# Designing a nanobody against ribosomal protein S7

The target is ribosomal protein S7 from Eimeriidae, or possibly one domain of it. The site is mostly helical, with leucines and tyrosines bordered by lysines and an asparagine-rich loop.

Target sequence: MYSLNSLIYFLLIKKLIKSGIQQKSIMIKKQLLLLTKNNNILLYAILKLIIPITFKIKKIGNIIYQIPVIAHYYKSINLAIIWLIKAAKLKSFNKMSFIKALYLECYDVLKKQGVAYNYKQQYIKKALTNRIFIYLISLKK

Starting nanobody: EVQLVESGGGLVQAGGSLRLSCVASGISSSLDFMAWYRQPPGNERDWVATIIDKVAIEADSVKGRFTVSRDNAKNTLYLQMNSLEPEDTATYYCWDFDRNIWGQGTLVTVSS

Computed backbone of the complex, before any changes:
């Protein structure tokens, strides 16, 4: 059975392939393995970013509504990882390697700061704004 | 082969200061991603501080008291420890991320 750190490692690799970073894949995989094996910062940052909310899209007439609903835990973890990768890519444009940028972004998240944490805050704000549309889920089943 | 050797540990009274050194030998490149960890007696290793390129970060428990720095000309990582408390008593290790090597550790004992 895989540990939680092993699961995080595999999910990160999967998302990195989708983002196109995998051109340096052997080195990045090795670096991520070392980070997850020797340090829990990535795990703690992901836990800080988890939120049990996703959006269901419902079109009524010409209007598209994004309605907040309870998310399965795996969707919440994937979203947190997506936010971390996106934030680390922005940091790495400042001539920093991806793994160093990821480490520093995780540290910022633990301080309730940084780009990935801001993505979470914006997501919560959207969920609060859109909660008034929840009744539309049951409409026209 | 790369080896890390810590030094500078010892016995100090609360409120005192120590400077730890971690000298890297056999290195052909810079020390770009390094960290200090500590292991209190009977406990697991805890993260203390990390230096990545020009950025230094410290754990909350030591922020403002400990400073990590590096001298690439001497291949040496430093940890300046001020305002030491008995809770800082531990064996201190340096870690090189890129090479995944640890030093042997240096013991710091802080008496009240």
């Amino acid at each position: 059975m895989y540990s939680l750190n092993s699961l995080i490692y595999f999910l990160l690799i999967k998302k990195l392939i989708k983002s196109g970073i995998q051109q340096k894949s052997i080195m990045i995989k090795k670096q991520l393995l070392l980070l997850t094996k020797n340090n829990n910062i990535l795990l703690y940052a992901i836990l800080k970013l988890i939120i049990p909310i996703t959006f269901k899209i419902k079109k009524i007439g010409n209007i598209i509504y994004q309605i907040p609903v309870i998310a399965h835990y795996y969707k919440s973890i994937n979203l947190a990882i997506i936010w971390l990768i996106k934030a680390a890519k922005l940091k790495s444009f400042n001539k920093m390697s991806f793994i160093k940028a990821l480490y520093l972004e995780c540290y910022d998240v633990l301080k309730k700061q940084g780009v990935a944490y801001n993505y979470k805050q914006q997501y919560i704000k959207k969920a609060l704004t859109n909660r008034i549309f929840i009744y539309l889920i049951s409409l026209k089943k | 082969e790369v080896q890390l050797v810590e030094s500078g540990g010892g016995l100090v009274q609360a409120g005192g200061s120590l400077r730890l050194s971690c000298v890297a030998s056999g290195i052909s490149s810079s020390l770009d991603f390094m960290a200090w960890y500590r292991q209190p007696p009977g406990n697991e290793r805890d993260w203390v501080a990390t230096i990545i390129d020009k950025v230094a970060i410290e754990a909350d428990s030591v922020k403002g008291r400990f400073t990590v720095s590096r001298d690439n000309a001497k291949n040496t990582l430093y940890l300046q420890m001020n305002s030491l408390e008995p809770e800082d008593t531990a064996t201190y290790y340096c870690w090189d991320f890129d090479r995944n090597i640890w030093g042997q550790g240096t013991l710091v004992t802080v008496s009240s």

All structures and binding effects here are computed, and it would take experiments to confirm them. Residues are numbered sequentially along each chain, without an antibody numbering scheme. Each variant is built on the best design so far, the baseline, and compared with it.

## CDR2 on the tyrosine helix, CDR3 on the leucine patch

V55G/D98E is predicted to bind far worse than the starting design. Binder V55 rests against target L104, while binder D98 only grazes target Q31. The variant has no reliable pose, so explanations are inferences: glycine removes a nonpolar contact and may loosen CDR2.

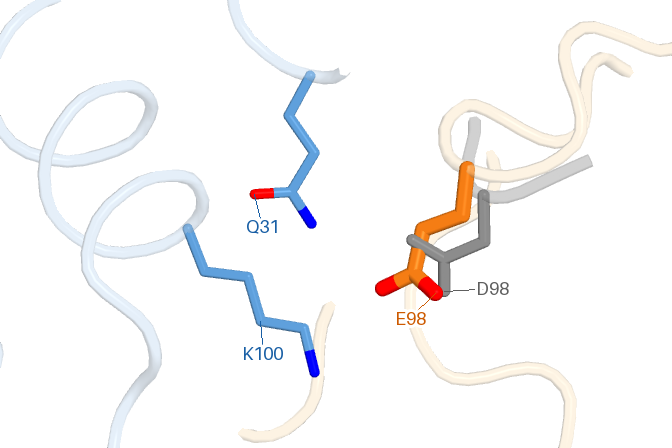
D98E overlaid on the baseline pose near target Q31 and K100, with the old side chain gray, the new one orange and target residues blue. Only one of the repeated predictions is pictured each time, with dashes for its possible hydrogen bonds; the text follows the consensus of the predictions, so the two can differ.

For D53E/I57V/W95P/F97L, predicted binding is also much worse. In the baseline, binder D53 forms a salt bridge with target K100, and binder I57 lies against target Y103 and Y107. Binder W95 meets target N38, and binder F97 covers target Q31, L34, L35 and I99. No convincing pose remains, perhaps because two rings disappear and proline constrains the backbone.

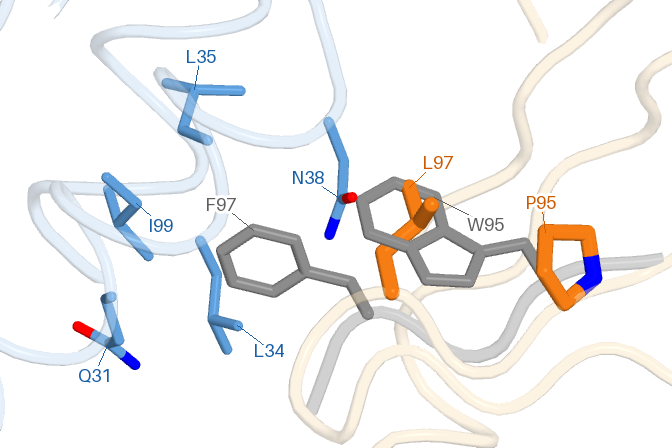
F97L and W95P on the baseline pose, beside target L34, L35 and N38.

D53F/I57F is likewise predicted to bind far worse, and its placement is uncertain. It removes the charge paired with target K100 and adds bulk against target Y103 and Y107, either of which could matter.

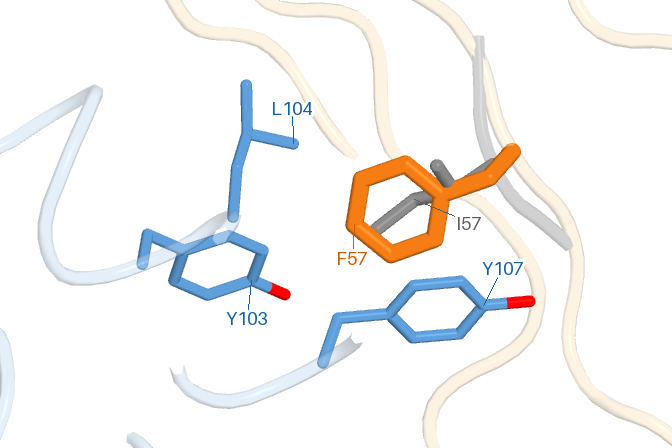
I57F on the baseline pose, near target Y103, L104 and Y107.

With F33W/F97E, the nanobody is expected to bind much worse. Binder F33 sits against target K100 and Y103, where tryptophan may be too large. Glutamate at binder 97 would bring a charge to the nonpolar patch around target L34 and L35. Without a dependable pose, both ideas are tentative.

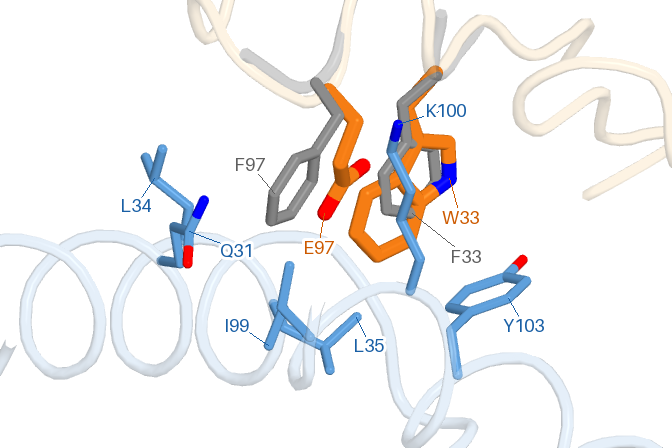
F97E and F33W on the baseline pose, facing target L34, L35, K100 and Y103.

I52V/D53S/V55W/N100S is predicted to bind far worse too. Binder I52 contacts target K100, Y103 and L104, and binder N100 touches target L34. The variant shortens both, removes the acid facing target K100 and enlarges the side chain beside target L104. It yields no clear complex to distinguish these effects.

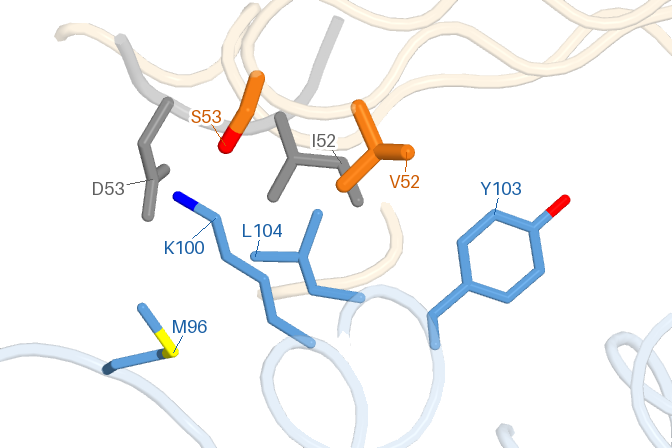
I52V and D53S near target K100, Y103 and L104.

I52L/V55T/I57P/F97L gives much worse predicted binding. All four mutations alter hydrophobic contacts, and the pose becomes uncertain. Proline may also distort the binder strand facing target Y103 and Y107.

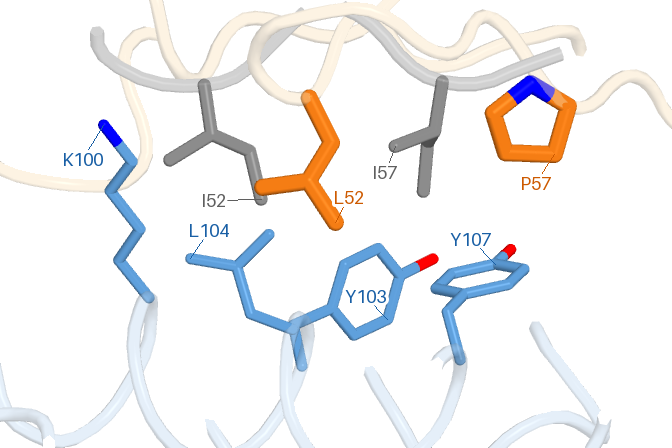
I52L and I57P beside target Y103, L104 and Y107.

I57L/F97L is predicted to bind far worse, so the starting design remains the baseline. Both side chains stay hydrophobic, yet no reliable pose emerges. Shape probably matters against the target's tyrosines, its leucine patch or both.

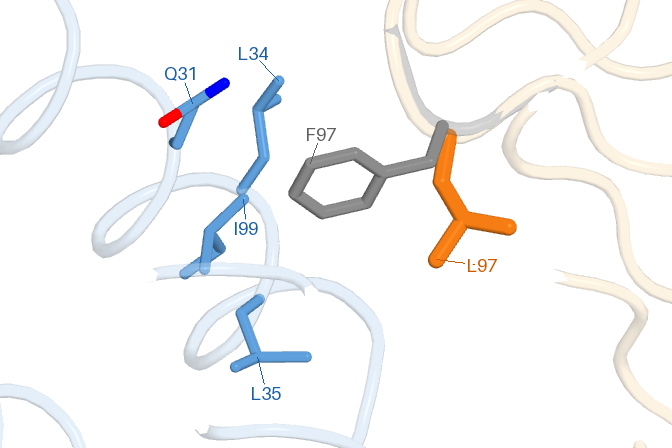
F97L on the baseline pose, among target Q31, L34, L35 and I99.

## Around target K30, Q31 and Y103

I52V/I57N/W95Y/N100D is predicted to bind better and becomes the baseline. Binder V52 keeps isoleucine's partners, while binder N57 trades packing for a hydrogen bond to target Y103. Binder Y95 leaves target N38 to lie against L34 and hydrogen-bond with Q31. Binder D100 moves from target L34 to M27 and forms a salt bridge with K30, a natural match for an acid.

The pose also shifts. Binder E44 pairs with target K37, and binder F33 and Y37 reach target I99 and L34, respectively. Binder Y37 and T50 lose their hydrogen bonds to target N39 and Y103, and binder W47 leaves target Y107. The gain cannot be assigned to one mutation.

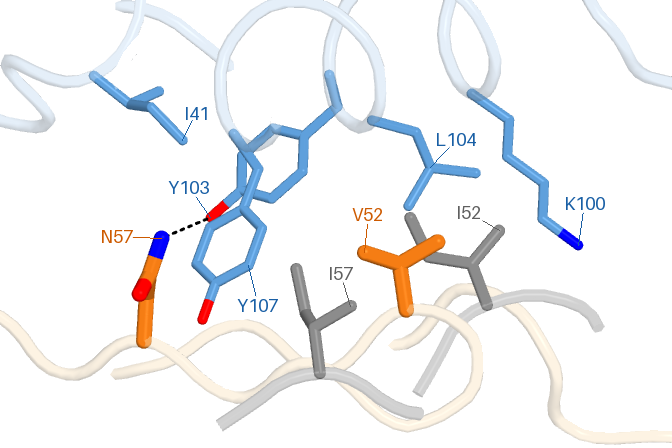
I52V and I57N near target K100, Y103, L104 and Y107.

On this baseline, D32Y/T50F/V55L/Y95L is expected to bind much worse. Binder D32 only brushes target K100, while binder T50 and V55 contact target Y103 and Y107, respectively. Larger residues may crowd the tyrosines, and leucine at binder 95 lacks a hydroxyl to offer target Q31. The new pose is too uncertain to check this.

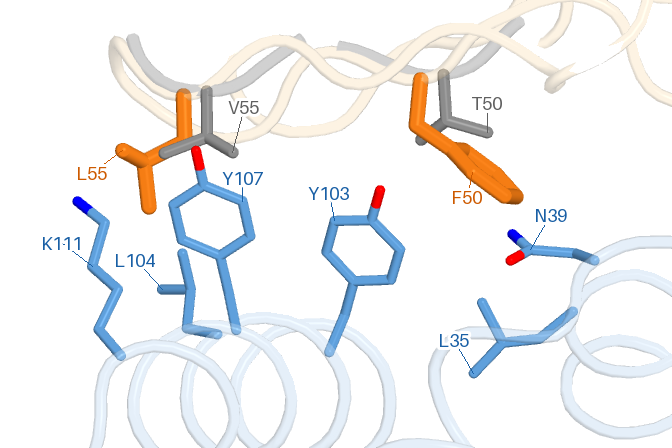
T50F and V55L beside target Y103, L104 and Y107.

Predicted binding is far worse for F33M/T50F/D53Y/D100Q as well. The variant removes the acids paired with target K100 and K30, plus the ring lying against target I99, K100 and Y103. It has no trustworthy pose, and T50F is again only one suspect among several.

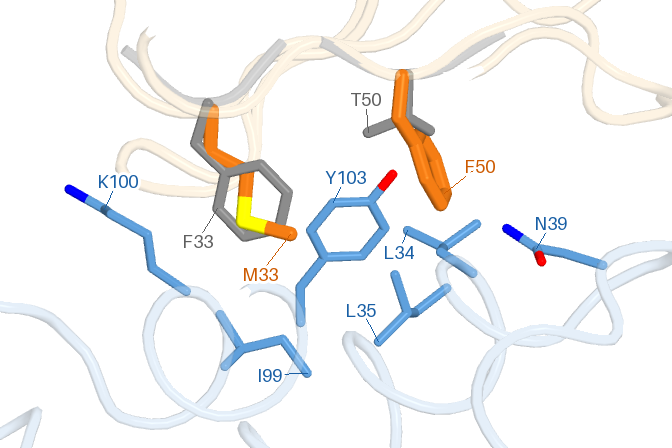
F33M and T50F near target I99, K100 and Y103.

D53G/E58Y/Y95W/D100N is predicted to bind much worse. Binder G53 loses the bridge to target K100, and binder position 58 makes no lasting contact before or after. Binder W95 lies against target K30 and L34 without tyrosine's hydrogen bond. Binder N100 bonds to target Q31 but gives up the K30 bridge. The lost charge pairs plausibly outweigh the new contacts.

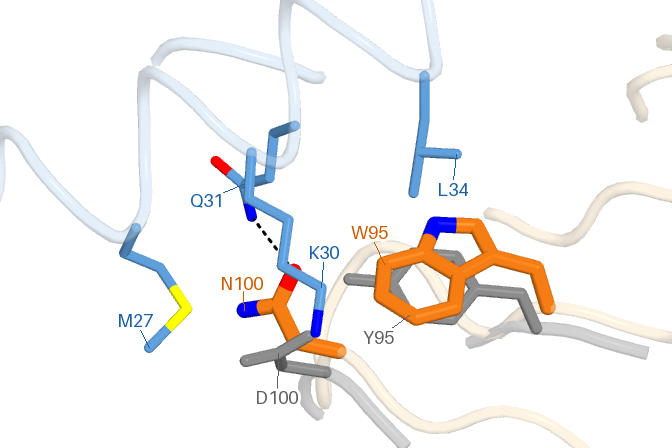
D100N and Y95W beside target M27, K30, Q31 and L34.

## Along target K100, Y107 and K111

D53K/V55W is predicted to bind better, and both mutations carry forward. Binder K53 gives up the bridge to target K100 and rests on L104, presumably through its long hydrocarbon stem. Binder W55 spans target Y107 and K111, where valine reached only Y107.

Binder D32 and D98 now pair with target K100, suggesting that its acidic partner need not be at position 53. Binder W47 gains contact with target N38, while binder V52 leaves target K100 and binder N57 loses its hydrogen bond. V55W also appeared in an earlier losing variant, so its context seems to matter.

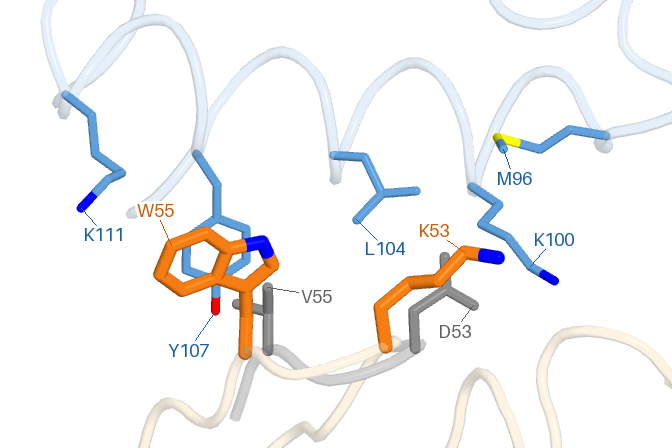
V55W and D53K near target K100, L104, Y107 and K111.

D32G/N57L/D98A/D100Y is expected to bind far worse than this baseline. Binder N57 makes only glancing contacts, but the other mutations remove the acids paired with target K100 and K30. That loss is a likely explanation, although the variant cannot be placed reliably.

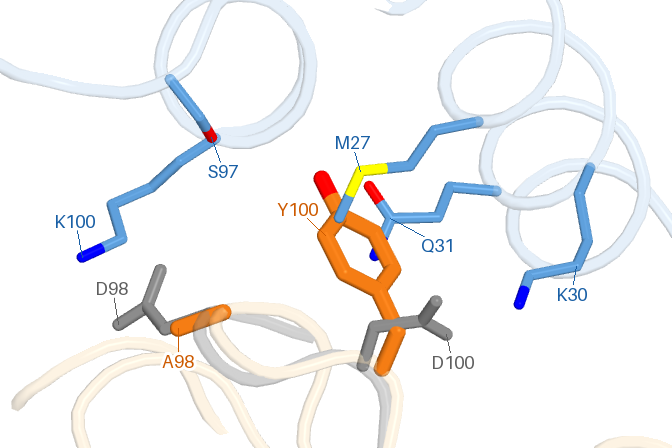
D100Y and D98A on the baseline pose, near target M27, K30 and K100.

## The aromatic residues of CDR1 and CDR3

F33L/D100A is predicted to bind much worse. Binder L33 still contacts target I99, K100 and Y103 but misses L35, which phenylalanine reaches in the baseline. Binder A100 loses target M27 and the K30 bridge, and merely skims Q31. Binder V52 regains target K100 and binder N57 hydrogen-bonds to target Y103 and Y107, apparently without compensating.

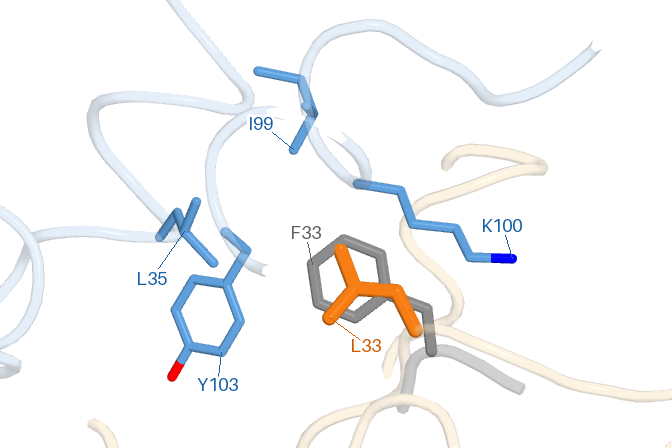
F33L among target L35, I99, K100 and Y103.

For F33I/K53Q/Y95F/D98F, the prediction is far worse binding. The binder loses its ring at 33, its hydroxyl near target Q31 and one acid facing target K100, and the residue on target L104 changes too. No dependable pose shows which matters most.

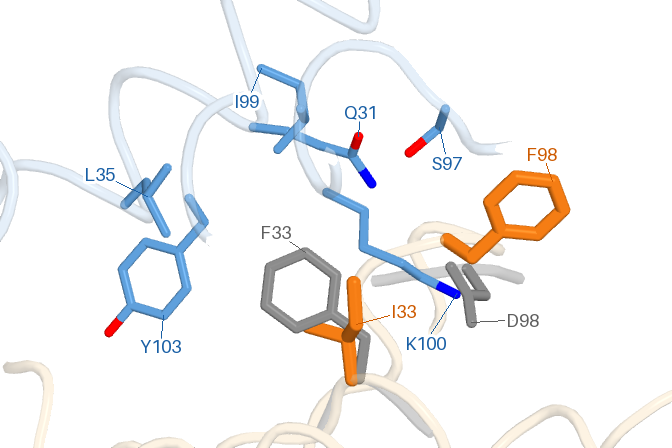
F33I and D98F on the baseline pose, beside target L35, I99, K100 and Y103.

K53V/W55M/Y95E/F97K is predicted to bind far worse, leaving the baseline unchanged. It shrinks the side chains facing target L104, Y107 and K111, and replaces two rings near target Q31 and L34 with charges. The pose is uncertain, but burying those charges against leucines would probably be costly.

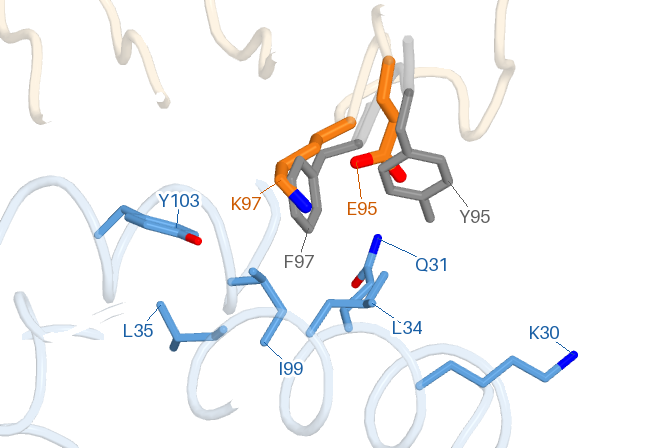
F97K and Y95E near target Q31, L34 and L35.

## The whole interface

The best design carries I52V/D53K/V55W/I57N/W95Y/N100D. It is predicted to bind far better than the start, with moderate confidence in the modelled interface.

Final nanobody: EVQLVESGGGLVQAGGSLRLSCVASGISSSLDFMAWYRQPPGNERDWVATIVKKWANEADSVKGRFTVSRDNAKNTLYLQMNSLEPEDTATYYCYDFDRDIWGQGTLVTVSS

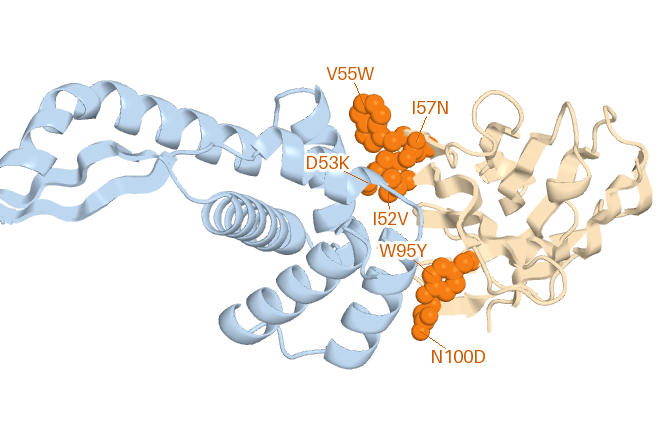
The final complex, with the target pale blue, the binder pale orange and the mutated side chains as orange spheres.

The predictions favor an aromatic center: binder F33 against target L35, I99 and Y103, binder F97 on target L34 and L35, and binder Y95 hydrogen-bonding to target Q31. Around it, they favor acids facing lysines, with binder D32 and D98 at target K100, binder D100 at target K30 and binder E44 at target K37. In CDR2, the favored combination puts binder V52 and K53 against target L104 and the broad ring of binder W55 across target Y107 and K111.

The predictions argue against replacing binder F33 or F97, even with leucine, and against charges on the leucine patch, prolines at contact positions, or removing acids without another partner for the target's lysines. Every variant combines mutations, so these preferences are inferred from patterns and remain untested one residue at a time.